# Fitting a helical minibinder to a bacterial aminopeptidase

The binding site on this aminopeptidase from Gammaproteobacteria posed a problem of mixed chemistry. Hydrophobic side chains lay among acidic and basic ones, so a binder had to cover nonpolar surface without stranding polar groups away from water. The binder examined here was a helical protein of 94 residues. All of its structures and binding effects were computed, and none was measured.

Target sequence: MRKDKQQVIGEDITDDAIKLFLAVEPADDTPASLHKLVKAYRGLRIDDFVRFLDFFREAGYDLEAKNDQGEDFIALIQDQRHAEPYVEAVRAARG

Starting binder: SDEEAQKVVIKLFFKEFDTVVTKKELEKAAKKIIKKIKKYVKEKGDYSIFAKMIRALYYLVSNFYEKYFGEELAEESFLSFFDEEELEEYLKQQ

Predicted structure:
């Protein structure tokens, strides 16, 4: 029984595409480091997010950046259902 | 190039998903991006990049959906944002 139809299905995102999340800049006063973390969280699955964090650290961005209300990345996302692996990844990247 | 195609989709995602709060808004935003992907592919005259751009869009949208709505976005539900006959036409052209 042969049933393979080529479908438009999810695919691995490239390292160069992951690095585009480093290039995104906020339109407002949000710290650039925090903005990049939130955008990467929104768009990347956990394995790609971990690779993003390697690139993020290599580029010298601030894993502990805070908005005007004193909220860092973890404070912003920790209550979302699937956030736990991303929180753990950021805590590990912080050392 | 293929990398350029993925970058286009990611930039569209950044722009269109900035204010999405509801599933209805997500569908509308995804459909806007799909329209822009079709226009981009036509202008380039390179239908081989269409499938790659749609796969990149599904990757981004499904991840957003799961995180913000707490539910899996099935491939069939995502594909329902397309006109089925039009989608098949684009994919056949490779």
């Amino acid at each position: 029984m042969r049933k393979d139809k080529q479908q438009v299905i999810g695919e691995d995102i490239t390292d160069d595409a992951i690095k585009l999340f480093l290039a995104v800049e906020p339109a407002d006063d949000t710290p650039a480091s925090l903005h990049k973390l939130v955008k990467a969280y929104r768009g990347l699955r956990i394995d790609d997010f971990v690779r993003f964090l390697d690139f993020f650290r290599e580029a010298g961005y601030d894993l502990e950046a805070k908005n005007d209300q004193g909220e860092d990345f973890i404070a912003l996302i920790q209550d979302q259902r699937h956030a736990e692996p991303y929180v753990e990844a950021v805590r590990a990247a912080r050392g | 190039s293929d990398e350029e195609a993925q970058k286009v989709v990611i930039k569209l995602f950044f722009k269109e998903f900035d204010t999405v709060v509801t599933k209805k808004e997500l569908e509308k935003a995804a459909k806007k991006i799909i329209k822009k992907i079709k226009k981009y592919v036509k202008e380039k005259g390179d239908y081989s990049i269409f499938a790659k751009m749609i796969r990149a869009l599904y990757y981004l949208v499904s991840n957003f959906y799961e995180k913000y709505f707490g539910e899996e976005l099935a491939e069939e539900s995502f594909l329902s944002f397309f006109d089925e006959e039009e989608l098949e036409e684009y994919l056949k052209q490779q």

In the starting model, binder helix 1 lay against target A17, L20, F21 and V24, while helix 3 ran along target Y41 to R45. Each design was compared with the parent, meaning the best design up to that point. Residues below belong to the binder unless assigned to the target.

1. R55→H left predicted binding about the same, and the parent was retained. The helix 3 arginine had rested against target V8 and E11, whereas histidine met target V8 and I9, apparently an even trade.

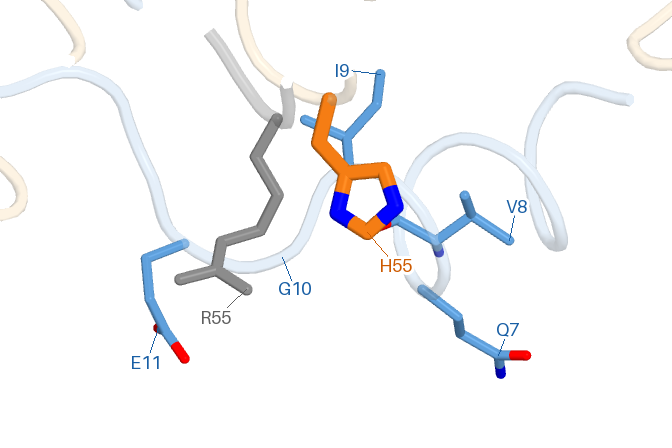
R55→H, with the old side chain in gray, the new one in orange and target residues Q7 to E11 in blue. The close-ups each come from a single predicted structure, whose polar contacts are dashed; only those that persist from model to model count as bonds in the text.

2. L60→S was predicted to impair binding and was discarded. Leucine in helix 3 had covered target G43, but serine only grazed target R42 and G43. Glycine leaves its backbone exposed, and a small polar side chain probably covered that surface poorly.

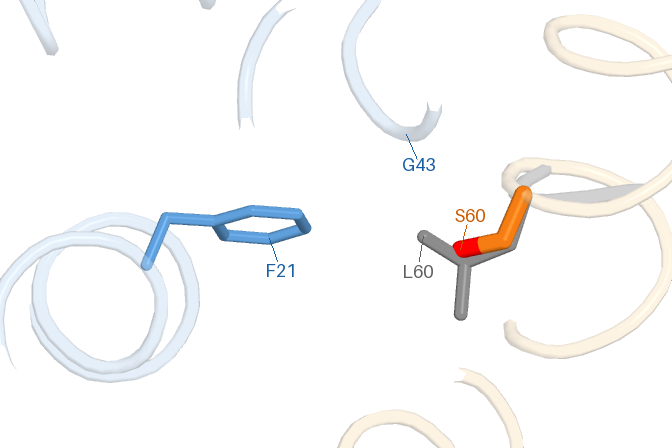
L60→S beside target F21 and G43.

3. F14→L brought a large predicted gain and became the parent. This helix 1 position kept its packing against target F21 and V24 but gave up target K39, which gained a hydrogen bond from the backbone of binder D18. Binder E3 also replaced Q6 as the hydrogen-bond partner of target T14. The smaller leucine may have let the helix settle more comfortably on the hydrophobic patch.

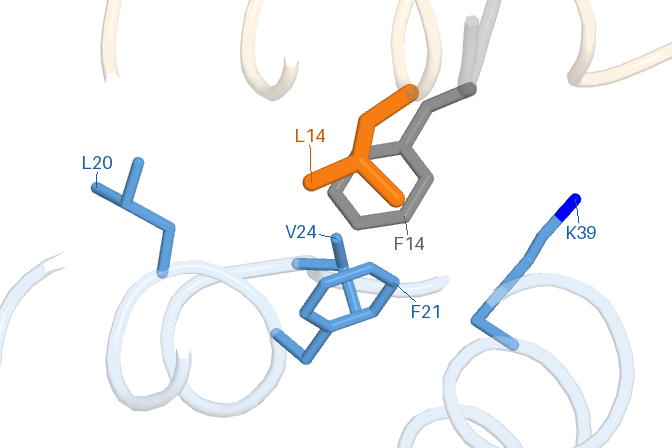
F14→L with target L20, F21, V24 and K39.

4. For L14→R, F17→G and Y59→T together, the predicted effect was strongly negative, and the parent stayed. No reliable bound arrangement emerged, so only the old contacts offered clues. L14 had occupied the hydrophobic patch, and F17 had merely brushed target K39. Y59 had packed against target I13, L44 and R45, with hydrogen bonds to target D48 and the R45 backbone. A buried charge, a helix loosened by glycine or the loss of tyrosine's reach could each have contributed.

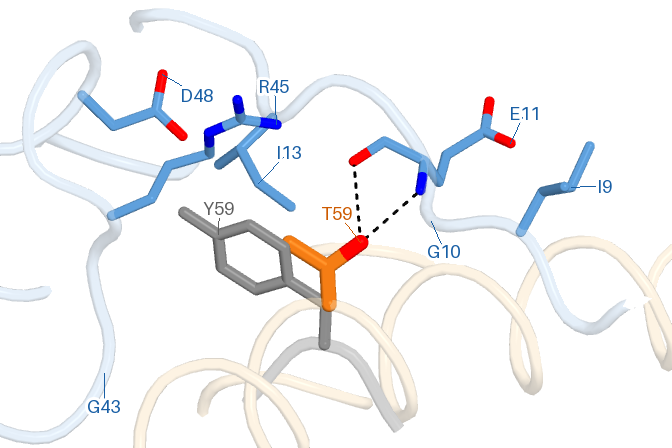
Y59→T among target residues including I13, G43, R45 and D48.

5. Q93→E made no appreciable difference to predicted binding and was not kept. Neither side chain at this helix 5 position made lasting contact with the target.

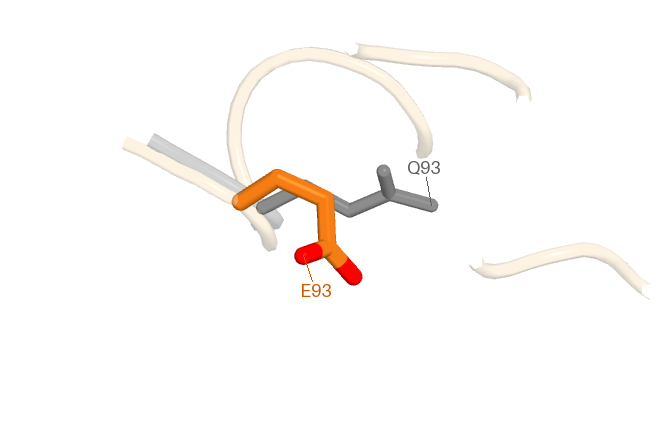
Q93→E, with no target residue near enough to draw.

6. K67→I caused a large predicted loss and was rejected. From helix 3, lysine had hydrogen-bonded to the backbone of target Y41 and L44 and to target Y86, while packing against target Y41, R42 and Y86. Isoleucine, whose side chain cannot form hydrogen bonds, kept only the packing on target Y41. Binder N63 and F64 also lost bonds to the target backbone, suggesting that lysine supported a wider network.

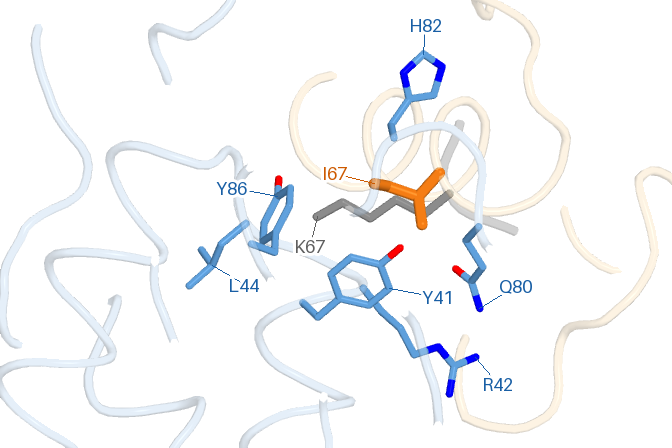
K67→I with target Y41, R42, L44 and Y86.

7. With D18→K, predicted binding was essentially unchanged, so aspartate remained. The salt bridge and backbone hydrogen bond to target K39 disappeared, as did the bond from binder E3 to target T14. A new salt bridge between binder K7 and target D16 may have compensated.

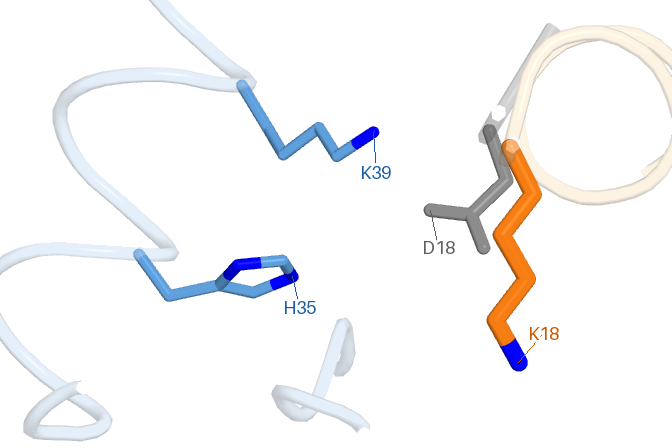
D18→K near target H35 and K39.

8. E3→R, F13→W and D18→N had a neutral predicted effect, and none was carried forward. Arginine lost the hydrogen bond to target T14, although binder Q6 formed one instead. Tryptophan extended the packing at position 13 from target G43 to R42, and asparagine held target K39 by a hydrogen bond without the salt bridge. Gains and losses along helix 1 may have cancelled.

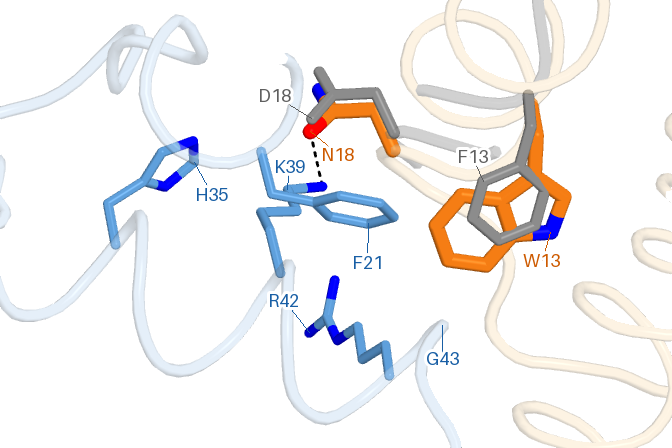
F13→W and D18→N with target F21, H35, K39, R42 and G43.

9. E3→K alone was predicted to impair binding and was dropped. Lysine removed a negative charge near target D16 and still touched target T14, but no longer hydrogen-bonded to it. That loss may have mattered here because no new interaction offset it, unlike in designs 7 and 8.

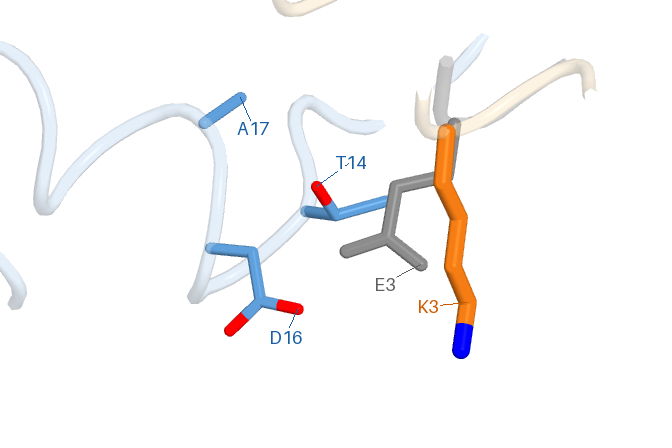
E3→K beside target T14, D16 and A17.

10. The predicted effect of K67→W was strongly negative, and lysine stayed. Tryptophan lay against target Y41, R42 and Q80 and hydrogen-bonded to the last of these, but lysine's bonds to target Y41, L44 and Y86 were gone. Binder N63 again lost its bond to the target G43 backbone. As with isoleucine, packing seemed unable to replace a well-placed ammonium group.

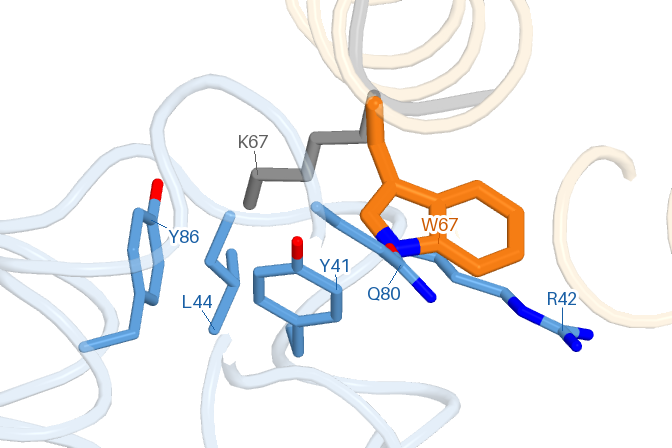
K67→W with target Y41, R42, L44, Q80 and Y86.

11. A56→V was predicted to improve binding and joined L14 in the parent. Neither residue touched the target consistently, so the contacts did not explain the result. Valine may have improved the binder's own packing around helix 3.

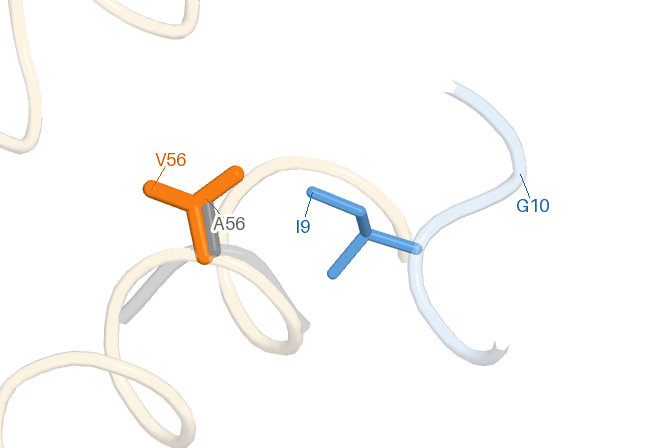
A56→V near target I9 and G10.

12. V56→R gave a predicted loss, and valine was retained. Arginine reached target I13, making a contact that valine had lacked. Bringing a long, charged side chain against that hydrophobic residue probably cost more than the contact returned.

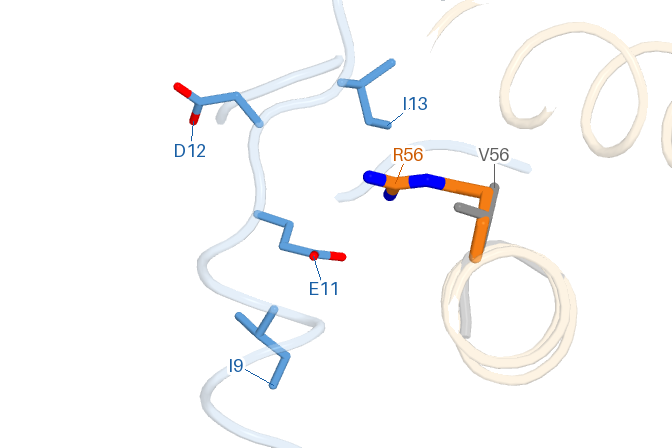
V56→R with target I9, E11, D12 and I13.

13. N63→E produced no clear change in predicted binding and was not adopted. Asparagine in helix 3 had hydrogen-bonded to the backbone of target R42, G43 and L44. Glutamate exchanged those bonds for salt bridges to target R2 and R45, and the two arrangements appeared to be of similar value.

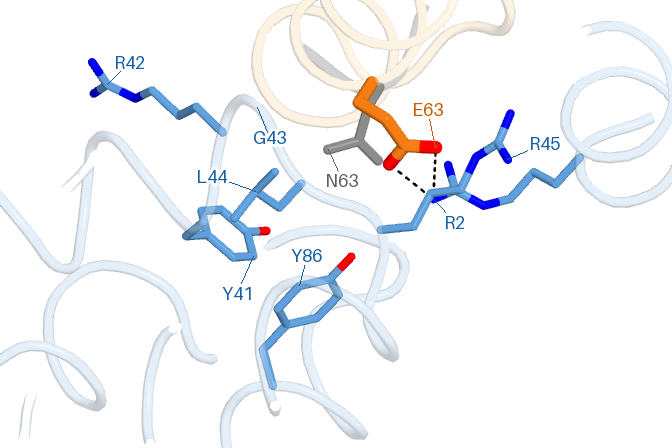
N63→E with target R2, Y41 to R45 and Y86.

14. Together, F17→M, L60→E and E75→D were predicted to impair binding and were set aside. Methionine lost a marginal contact with target K39, aspartate in helix 4 gained one with target V8, and glutamate pressed on target G43, which leucine touched only lightly in this parent. Binder E3 also let go of target T14. A penalty for polarity at position 60 would agree with design 2, but this combination did not isolate it.

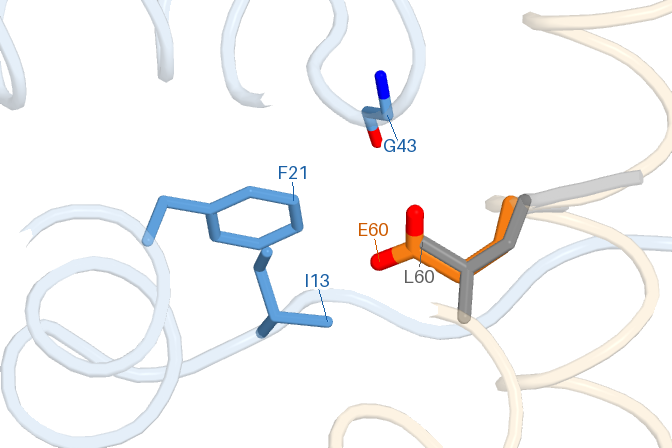
L60→E beside target I13, F21 and G43.

15. S62→D had a negative predicted effect, leaving the parent in place. Serine in helix 3 had scarcely reached target K5 and R45, whereas aspartate formed salt bridges with both. These contacts did not account for the loss, although stripping water from charged groups can cost more than pairing them repays.

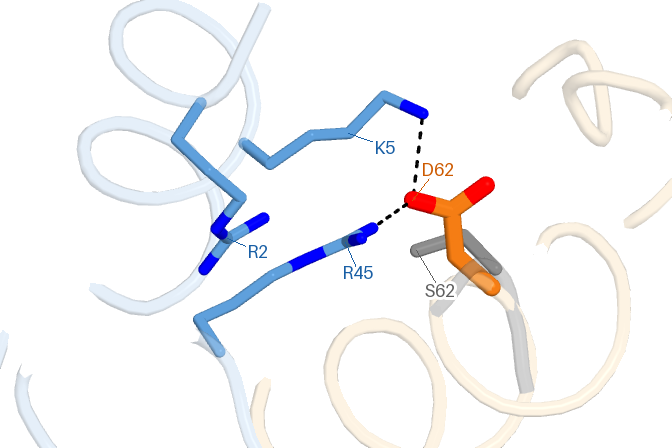
S62→D with target R2, K5 and R45.

16. E3→N, F13→Y and Y58→A yielded a predicted gain, and all three entered the parent. Asparagine kept the hydrogen bond to target T14 and added one to target D16, where glutamate had faced a like charge. Tyrosine packed against target F21 as well as G43. Alanine gave up a contact with target K5, and binder N63 lost its bond to the target G43 backbone. The helix 1 changes offered plausible explanations, but no single mutation could be credited.

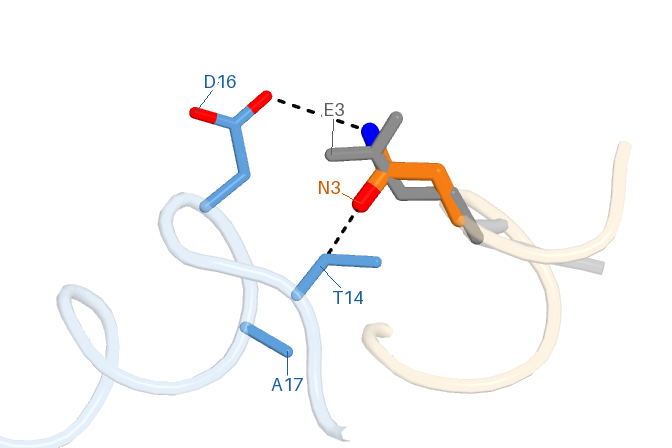
E3→N beside target T14, D16 and A17.

17. E75→Q was predicted to bind about as well as the parent and was not kept. Glutamate in helix 4 had only skimmed target M1, and glutamine made no persistent contact, so little was at stake.

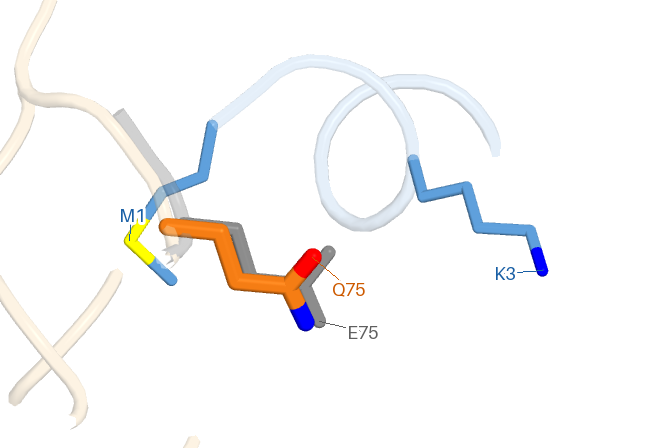
E75→Q near target M1 and K3.

18. After E72→D, predicted binding stayed level, and the parent was retained. The shorter loop residue lost a hydrogen bond to the backbone of target M1 and just reached target R81. New packing of binder S62 and F78 against target M1 may have made up the difference.

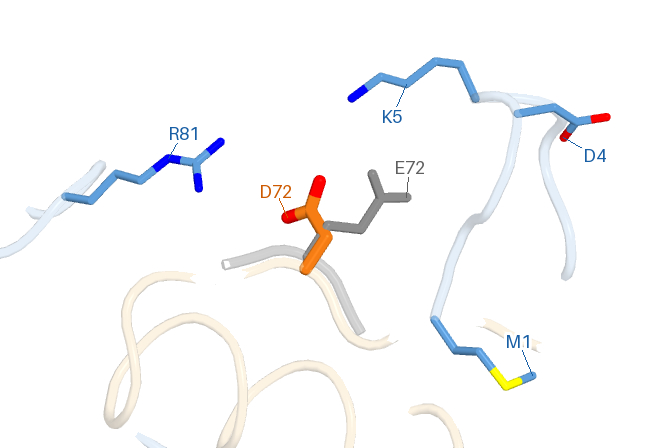
E72→D with target M1, D4, K5 and R81.

The best design overall was design 16, which differed from the start by E3→N, F13→Y, F14→L, A56→V and Y58→A. Its predicted binding was far better than that of the starting binder, and its interface was modelled with confidence.

Final binder: SDNEAQKVVIKLYLKEFDTVVTKKELEKAAKKIIKKIKKYVKEKGDYSIFAKMIRVLAYLVSNFYEKYFGEELAEESFLSFFDEEELEEYLKQQ

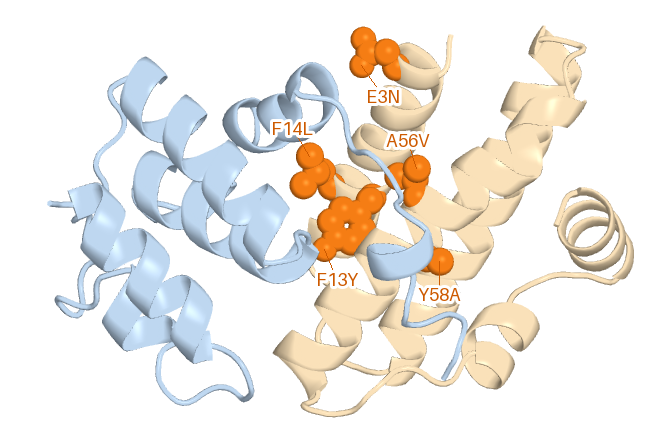
The final complex, with the target in pale blue, the binder in pale orange and the side chains that differ from the start as orange spheres.

On helix 1, the predictions favored hydrophobic cover for target A17, L20, F21 and V24, supplied by I10 and by leucine rather than phenylalanine at position 14. As part of a combination, they also favored a neutral hydrogen-bonding residue at position 3 and tyrosine at position 13. On helix 3, the clearest preference was for lysine at position 67, bonded to the target backbone and target Y86. Y59 combined packing with hydrogen bonds around target R45 and D48, although it was never varied alone. Valine suited position 56 and leucine position 60.

The predictions argued against hydrophobic replacements for K67, polar residues at position 60, arginine at 56, aspartate at 62 and lysine at 3. Added salt bridges brought no predicted gain. Overall, the models favored nonpolar side chains of fitting size, flanked by well-placed hydrogen bonds.